# A nanobody against a bacterial DUF2283 protein

The surface this nanobody covers is made mostly of β-strands, where isoleucine and leucine side chains lie among acidic residues and histidines, with short loops at the edges. It belongs to a bacterial DUF2283 domain-containing protein.

Target sequence: MIYDHEANIICLEVAKGKIHNAKEFGNFIIHISKAGKPILIEILDGSKFIGQMDKVKKIKKFSEEIATAS

Starting nanobody (VHH): EVQLVESGGGLVQAGGFLRLSCELRGSLNRLVGMAWFRQAPGKEREFVAGMDKTPEYAEFVKGRFTISRDNAKSTVYLQMSSLKPEDTAIYFCARLAVGFSLLDEDYYAYWGRGTQVTVSS

Structure prediction before any mutation:
Amino acid sequence: MIYDHEANIICLEVAKGKIHNAKEFGNFIIHISKAGKPILIEILDGSKFIGQMDKVKKIKKFSEEIATAS
Amino acid sequence: EVQLVESGGGLVQAGGFLRLSCELRGSLNRLVGMAWFRQAPGKEREFVAGMDKTPEYAEFVKGRFTISRDNAKSTVYLQMSSLKPEDTAIYFCARLAVGFSLLDEDYYAYWGRGTQVTVSS
């Protein structure tokens, strides 16, 4: 997990791979491979979530479900 | 929705100048790592210049191009000088995901449509 203080964005790498596309859901940007596999998640306004590890784990699971459903 | 909008391309004689612009629009209101890539016909896309906090340049630039940004306008610029025919290409603006290397093409999800630069001899 990386937090960019200046942009106020959390970045969460969830897999290795080349990013092909991104999907936007509110404050979340889910970066996916060409096959639809989630690679990383950017969370806008990240300061609201910093230090909430349990919520971060739920976001990772949610992004995998959204990527496979589309 | 995040968009990258390039402008400033065109036809110029060798030795000439162009200034490319890339505006970041949509839900992102702050610049992050931003870069310019180019692709000539029949060639792979290649990194030209990028900037997160400090500029980085491809070796072939050799001081001819300068990347800069205006955070208030969410805009990145590429000032091109001493242009050569081999600089002819479509130039793309791209946004790097937070926390990755400008040189790693695998971590750019948002790309502009590109702007054509043609340098005549």

Residues are numbered sequentially along each chain, without an antibody numbering scheme. All structures here are computed, and the effects on binding are estimates that no experiment has tested.

At the start, the nanobody lays CDR3 across the strands, with further contacts from CDR1, CDR2 and its N-terminus. Each mutant is compared with its parent, the best design up to that point.

## Y110→F

Binder Y110, in CDR3, rests against target A22 and I29 and hydrogen-bonds to E24. What happens when it loses its hydroxyl?

The mutation is predicted to be tolerated, with no clear gain, so the parent stays. F110 keeps A22 and I29 and adds target H31, while the hydrogen bond disappears and binder A97 loses its contact with target L40. The ring seems to matter more than the hydroxyl.

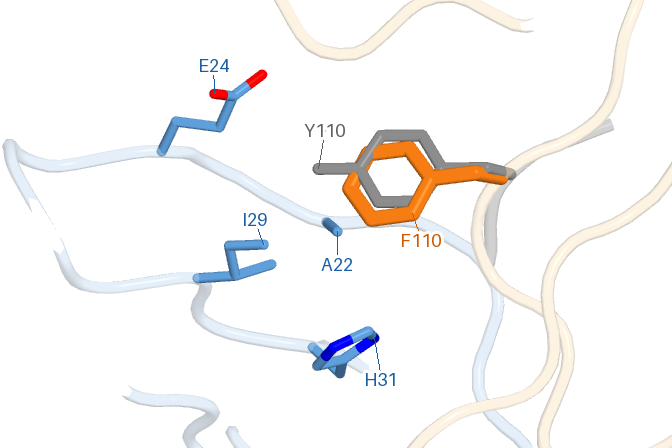
Y110→F beside target A22, E24, I29 and H31, with the old side chain in gray, the new one in orange and target residues in blue. Throughout, dashed lines are the polar contacts of just the one model drawn; only those that persist from model to model count as bonds in the text.

## S27→K + A97→H + Y110→R

Binder S27 in CDR1 hydrogen-bonds to target E24, A97 in CDR3 meets L40, and Y110 covers A22 and I29 while bonding to E24. How do lysine, histidine and arginine fare in their places?

This mutant is expected to be a much weaker binder and is set aside. It has no reliably modeled position on the target. Positive charge might seem to suit an acidic surface, but crowding at 97 or losing the ring at 110 could outweigh it. The three effects cannot be separated.

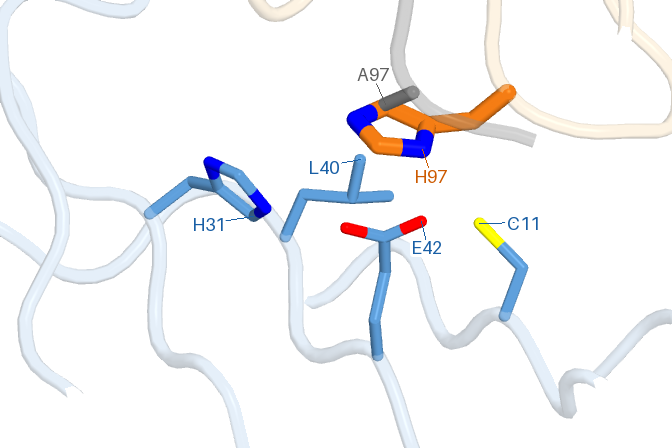
A97→H with target C11, H31, L40 and E42.

## L28→F

Binder L28, in CDR1, leans on target L44. What does an aromatic side chain do here?

Predicted binding is about the same, and the parent is retained. F28 reaches target I29 as well as L44, so there appears to be room for a ring, although the added contact brings no evident benefit.

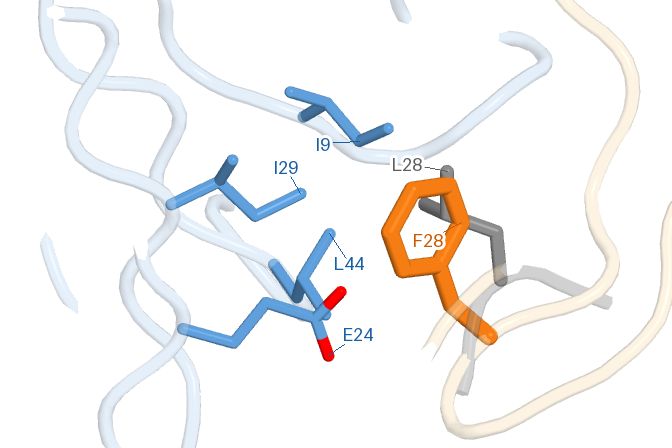
L28→F with target I9, E24, I29 and L44.

## Y110→A

What if binder Y110, which contacts target A22, I29 and E24, is cut back to a methyl group?

The mutant is predicted to bind more weakly and is not kept. Its placement on the target becomes uncertain. Since phenylalanine is tolerated, the likely cost is the loss of the ring that covers A22 and I29.

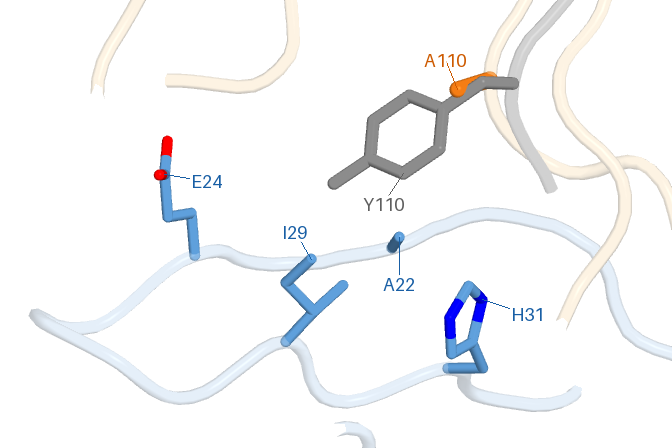
Y110→A with target A22, E24, I29 and H31.

## L31→G

Binder L31, in CDR1, has no consistent contact with the target. Does removing its side chain matter?

The mutation is predicted to be advantageous, and this mutant becomes the parent. G31 only grazes target A7, but binder K53 gains a salt bridge with D4, while binder A97 and Y107 loosen against L40. The effect is probably indirect: glycine may let the neighboring loops settle differently.

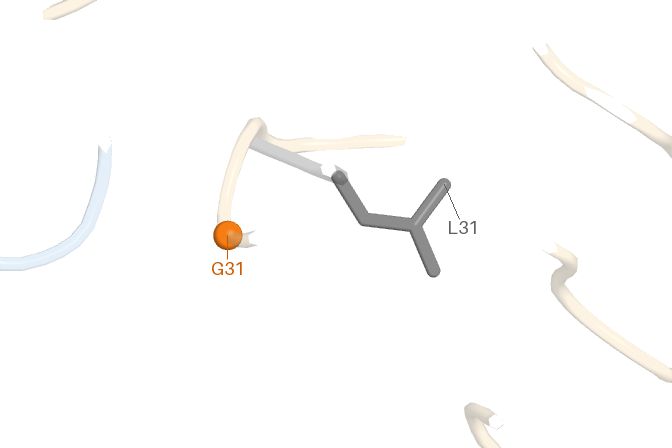
L31→G, with no target residue near enough to be drawn.

## R30→K + V98→R + Y110→E

Binder R30 in CDR1 brushes target E6 and A7. In CDR3, V98 nestles against D4, I9 and C11 and makes a backbone hydrogen bond to E42, while Y110 contacts A22, I29 and E24. What follows when all three are replaced by charged residues?

Binding is predicted to be much weaker, with no dependable model of the complex, and the parent stands. Arginine may fit poorly in valine's compact, partly hydrophobic site, and glutamate at 110 would bring like charge toward target E24. Neither explanation is tested alone.

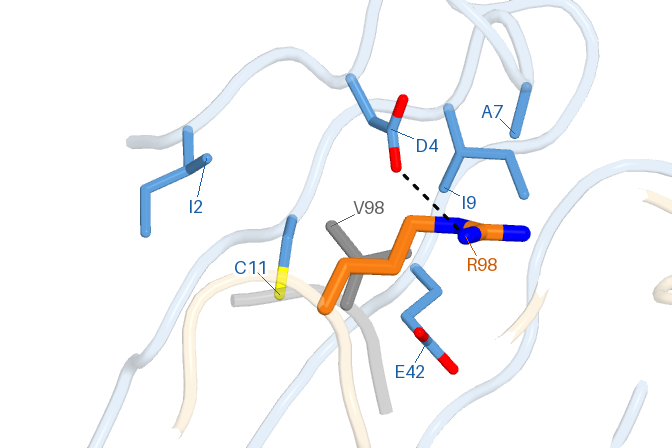
V98→R with target I2, D4, A7, I9, C11 and E42.

## R95→I

Binder R95, in CDR3, forms a salt bridge with target E42. How does a branched hydrophobic residue compare?

The mutation is predicted to be severely damaging and is dropped. No convincing bound arrangement emerges. Isoleucine has neither the charge nor the reach to pair with E42, which suggests that the salt bridge is an anchor.

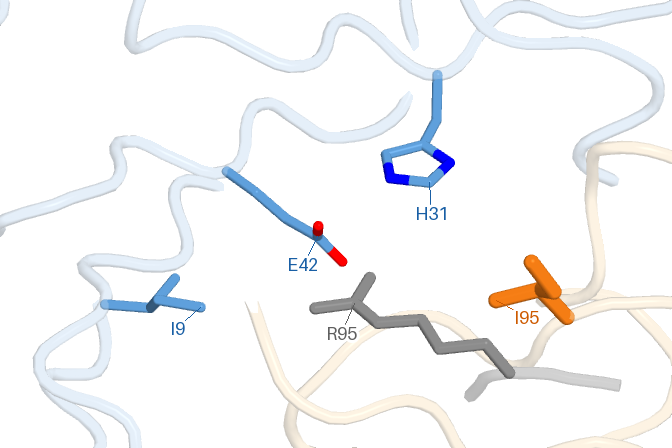
R95→I with target I9, H31 and E42.

## F100→D

Binder F100, in CDR3, lies against target L40. What is the effect of aspartate there?

A much weaker binder is expected, so the parent is unchanged. The model cannot place this mutant with confidence. A carboxylate is probably unwelcome beside a leucine on an already acidic surface, though this result cannot distinguish added charge from lost bulk.

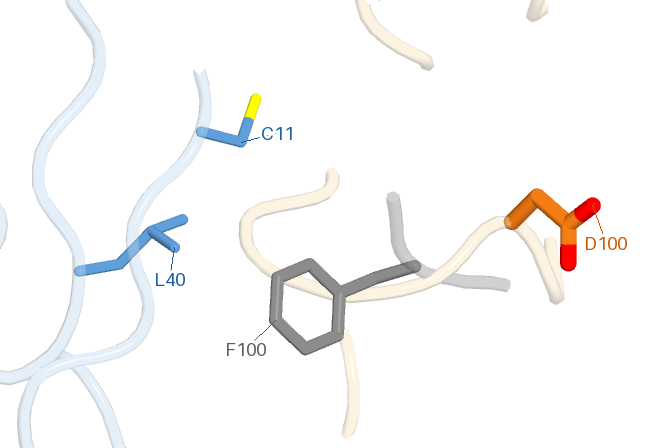
F100→D with target C11 and L40.

## K53→N + A97→H + A109→Y

Binder K53 in CDR2 makes salt bridges with target D4 and E6. In CDR3, A97 lightly contacts H31, L40 and E42, and A109 sits against N21. What comes of neutralizing the lysine and enlarging both alanines?

The combination is predicted to be highly damaging and goes no further. Its binding geometry is unresolved. Asparagine cannot keep the salt bridges, and either ring may be too large for an alanine's space, so several causes are plausible.

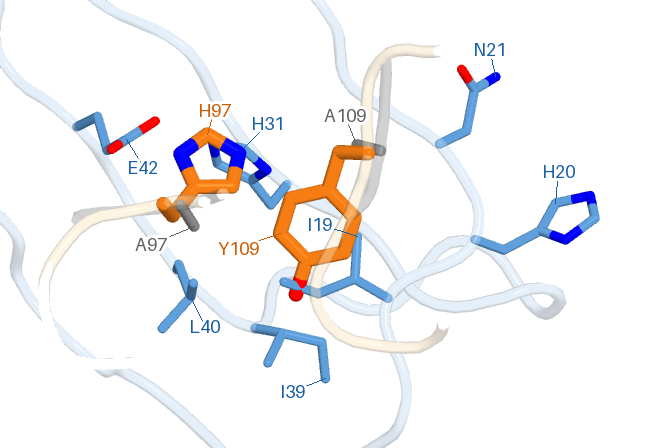
A109→Y and A97→H, laid onto the parent's pose, with target I19, H20, N21, H31, I39, L40 and E42.

## L28→G + G99→A + D106→S

Binder L28 now contacts target I29. In CDR3, G99 skims I2, and D106 rests against K18 and shares a backbone hydrogen bond with I19. How does the nanobody respond to small residues at all three positions?

It is predicted to bind far more weakly, without a trustworthy docked structure, and the parent remains. Lost hydrophobic contact at 28, a stiffer backbone at 99 or the missing negative charge near target K18 could each contribute.

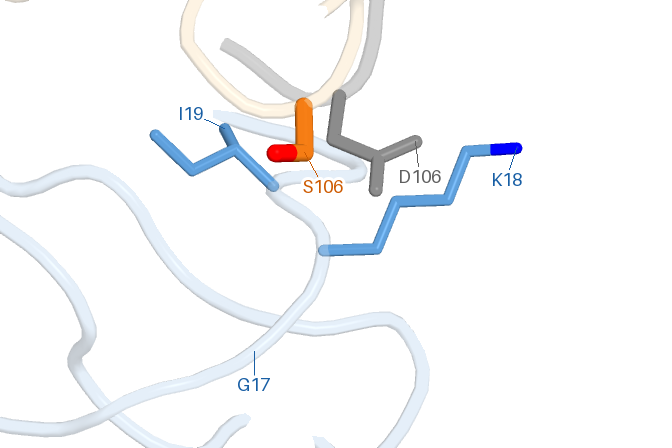
D106→S with target G17, K18 and I19.

## A109→M

Binder A109 sits against target N21. What does a longer, flexible side chain do in this spot?

This single mutation is predicted to be very damaging and is not carried forward. The model finds no secure placement. CDR3 probably runs too close to the target here for a large side chain, which would also fit the earlier mutant containing Y109.

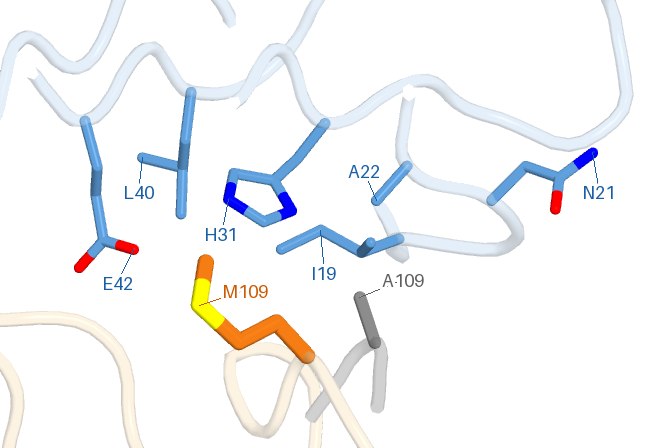
A109→M with target I19, N21, A22, H31, L40 and E42.

## S27→N + F100→Y + Y110→L

Binder S27 now only brushes target E24 and L44, F100 meets L40, and Y110 contacts A22, I29 and E24. What do asparagine, tyrosine and leucine make of these sites?

The mutant is expected to be a far weaker binder and leaves the parent in place. Its mode of binding is uncertain. Leucine may be a poor substitute for a flat ring at 110, in keeping with the alanine result, but the other two mutations could also be responsible.

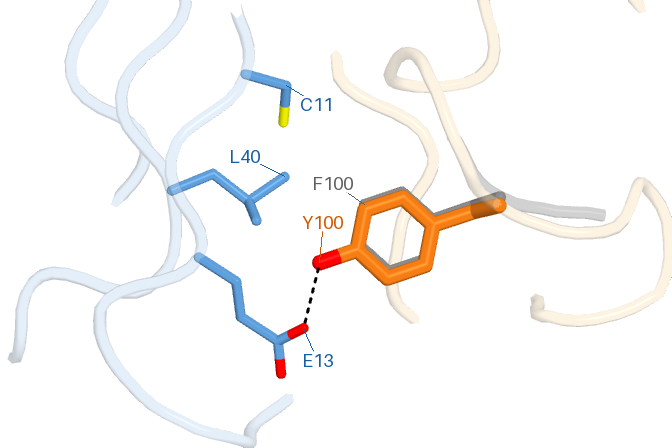
F100→Y with target C11, E13 and L40.

## R30→T

Binder R30 makes only glancing contact with target E6 and A7. What changes with a short, neutral residue?

The mutation is predicted to be tolerated, without a gain that would displace the parent. T30 still grazes A7. Despite the nearby glutamate, the arginine's charge appears to contribute little.

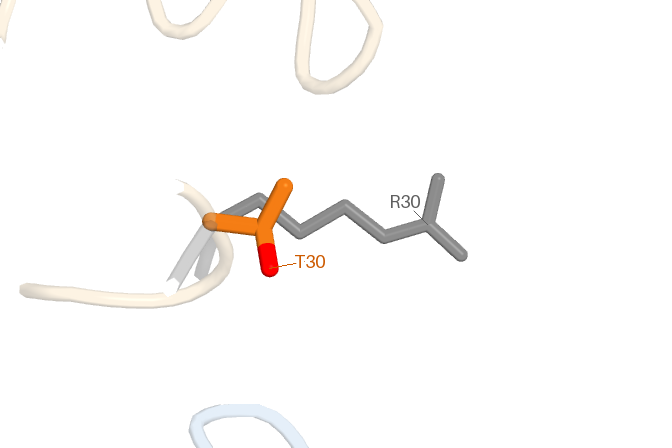
R30→T, with no target residue close enough to appear.

## L28→F in the G31 background

In the current parent, binder L28 contacts target I29. How does phenylalanine fare now that position 31 is glycine?

The mutant is predicted to bind more tightly and becomes the new parent. F28 lies against target D45, and binder Y110 adds close contact with E24. The same mutation was neutral earlier, so G31 may let CDR1 position the ring differently. A mutation's value can depend on its neighbors.

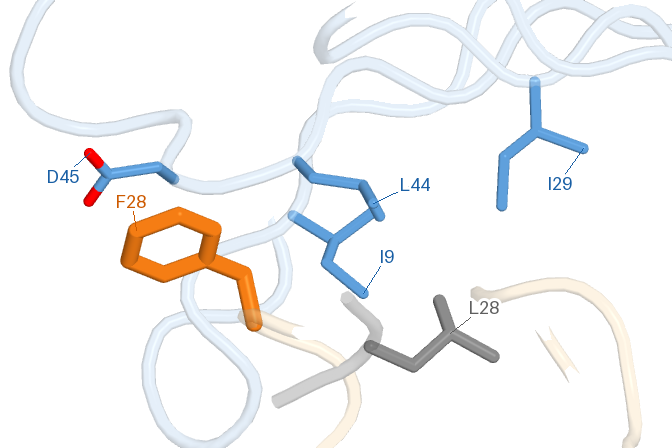
L28→F with target I9, I29, L44 and D45.

## F28→V

What happens when binder F28, lying against target D45, becomes a smaller, branched residue?

A much weaker binder is expected, and F28 stays. V28 contacts target L44 instead. Binder A97 regains L40, but framework K73 loses a salt bridge with target E6. Valine may be too short to hold the same arrangement, although the contacts do not fully explain so large a drop.

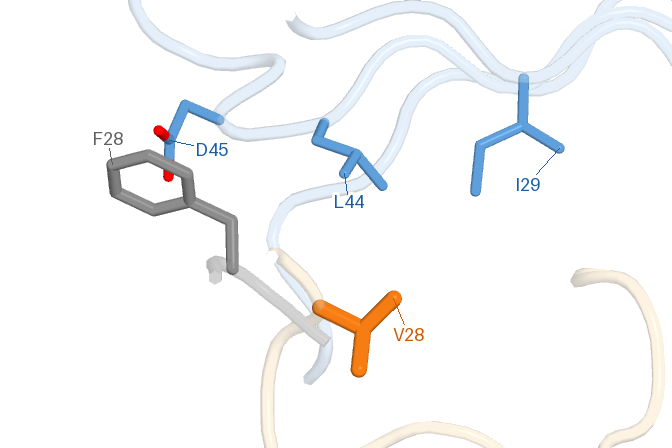
F28→V with target I29, L44 and D45.

## F100→T + Y107→H + Y110→F

Binder F100 rests on target L40, Y107 lightly touches I19 and L40, and Y110 contacts A22, E24 and I29, with a hydrogen bond to E24. What results from changing these three CDR3 aromatics together?

This mutant is expected to be a stronger binder, and all three mutations are kept. T100 grazes L40 and H107 grazes I19, while F110 trades the hydrogen bond for contact with target H31. Binder A97 settles against H31 and L40, although binder E1 comes near the like-charged E24.

Smaller side chains may let CDR3 sit closer, but no single mutation can take the credit. The result also suggests that aspartate's earlier problem at 100 lies in its charge, since a ring is dispensable here.

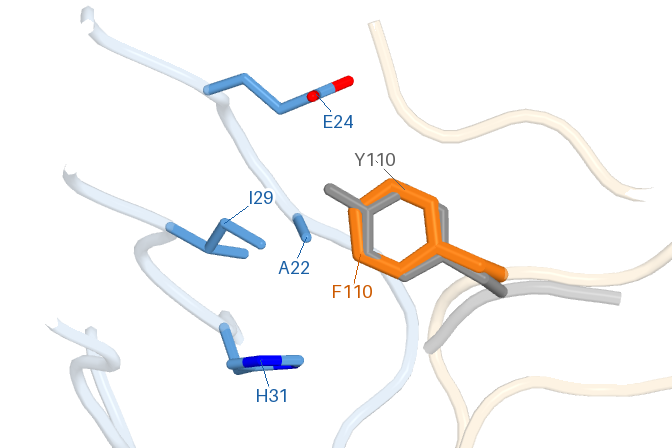
Y110→F with target A22, E24, I29 and H31.

## What this target wants from a binder

The best design carries L28→F + L31→G + F100→T + Y107→H + Y110→F. It is predicted to bind much more tightly than the starting nanobody, with a confidently modeled interface.

Final sequence: EVQLVESGGGLVQAGGFLRLSCELRGSFNRGVGMAWFRQAPGKEREFVAGMDKTPEYAEFVKGRFTISRDNAKSTVYLQMSSLKPEDTAIYFCARLAVGTSLLDEDHYAFWGRGTQVTVSS

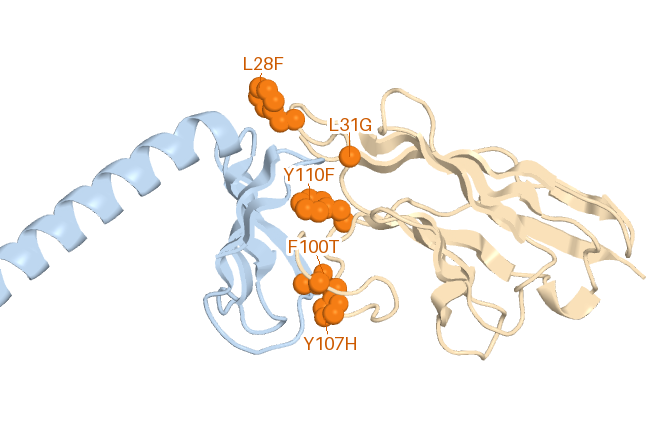
The final complex, with the target in pale blue, the binder in pale orange and side chains that differ from the start as orange spheres.

The predictions favor positive charges facing the target's acidic residues. Binder R95 pairs with E42 and has the most direct support. K53 pairs with D4 and E6, and framework R69 and K73 also engage E6.

Across the strands, they favor an aromatic ring at binder 110 over target A22, E24, I29 and H31, with the hydroxyl optional, and a small residue at 109 against N21 and A22. The final model also retains A97 against target H31 and L40, V98 against I9 and C11, and D106 beside K18, with backbone hydrogen bonds from V98 to E42 and from D106 to I19. These three binder positions change only in combinations, so their requirements are less certain. In CDR1, the favored pairing is phenylalanine at 28 with glycine at 31, while position 30 accepts threonine.

The predictions argue against removing the charge at 95, enlarging 109, stripping the ring from 110, placing aspartate at 100 or shrinking 28 to valine.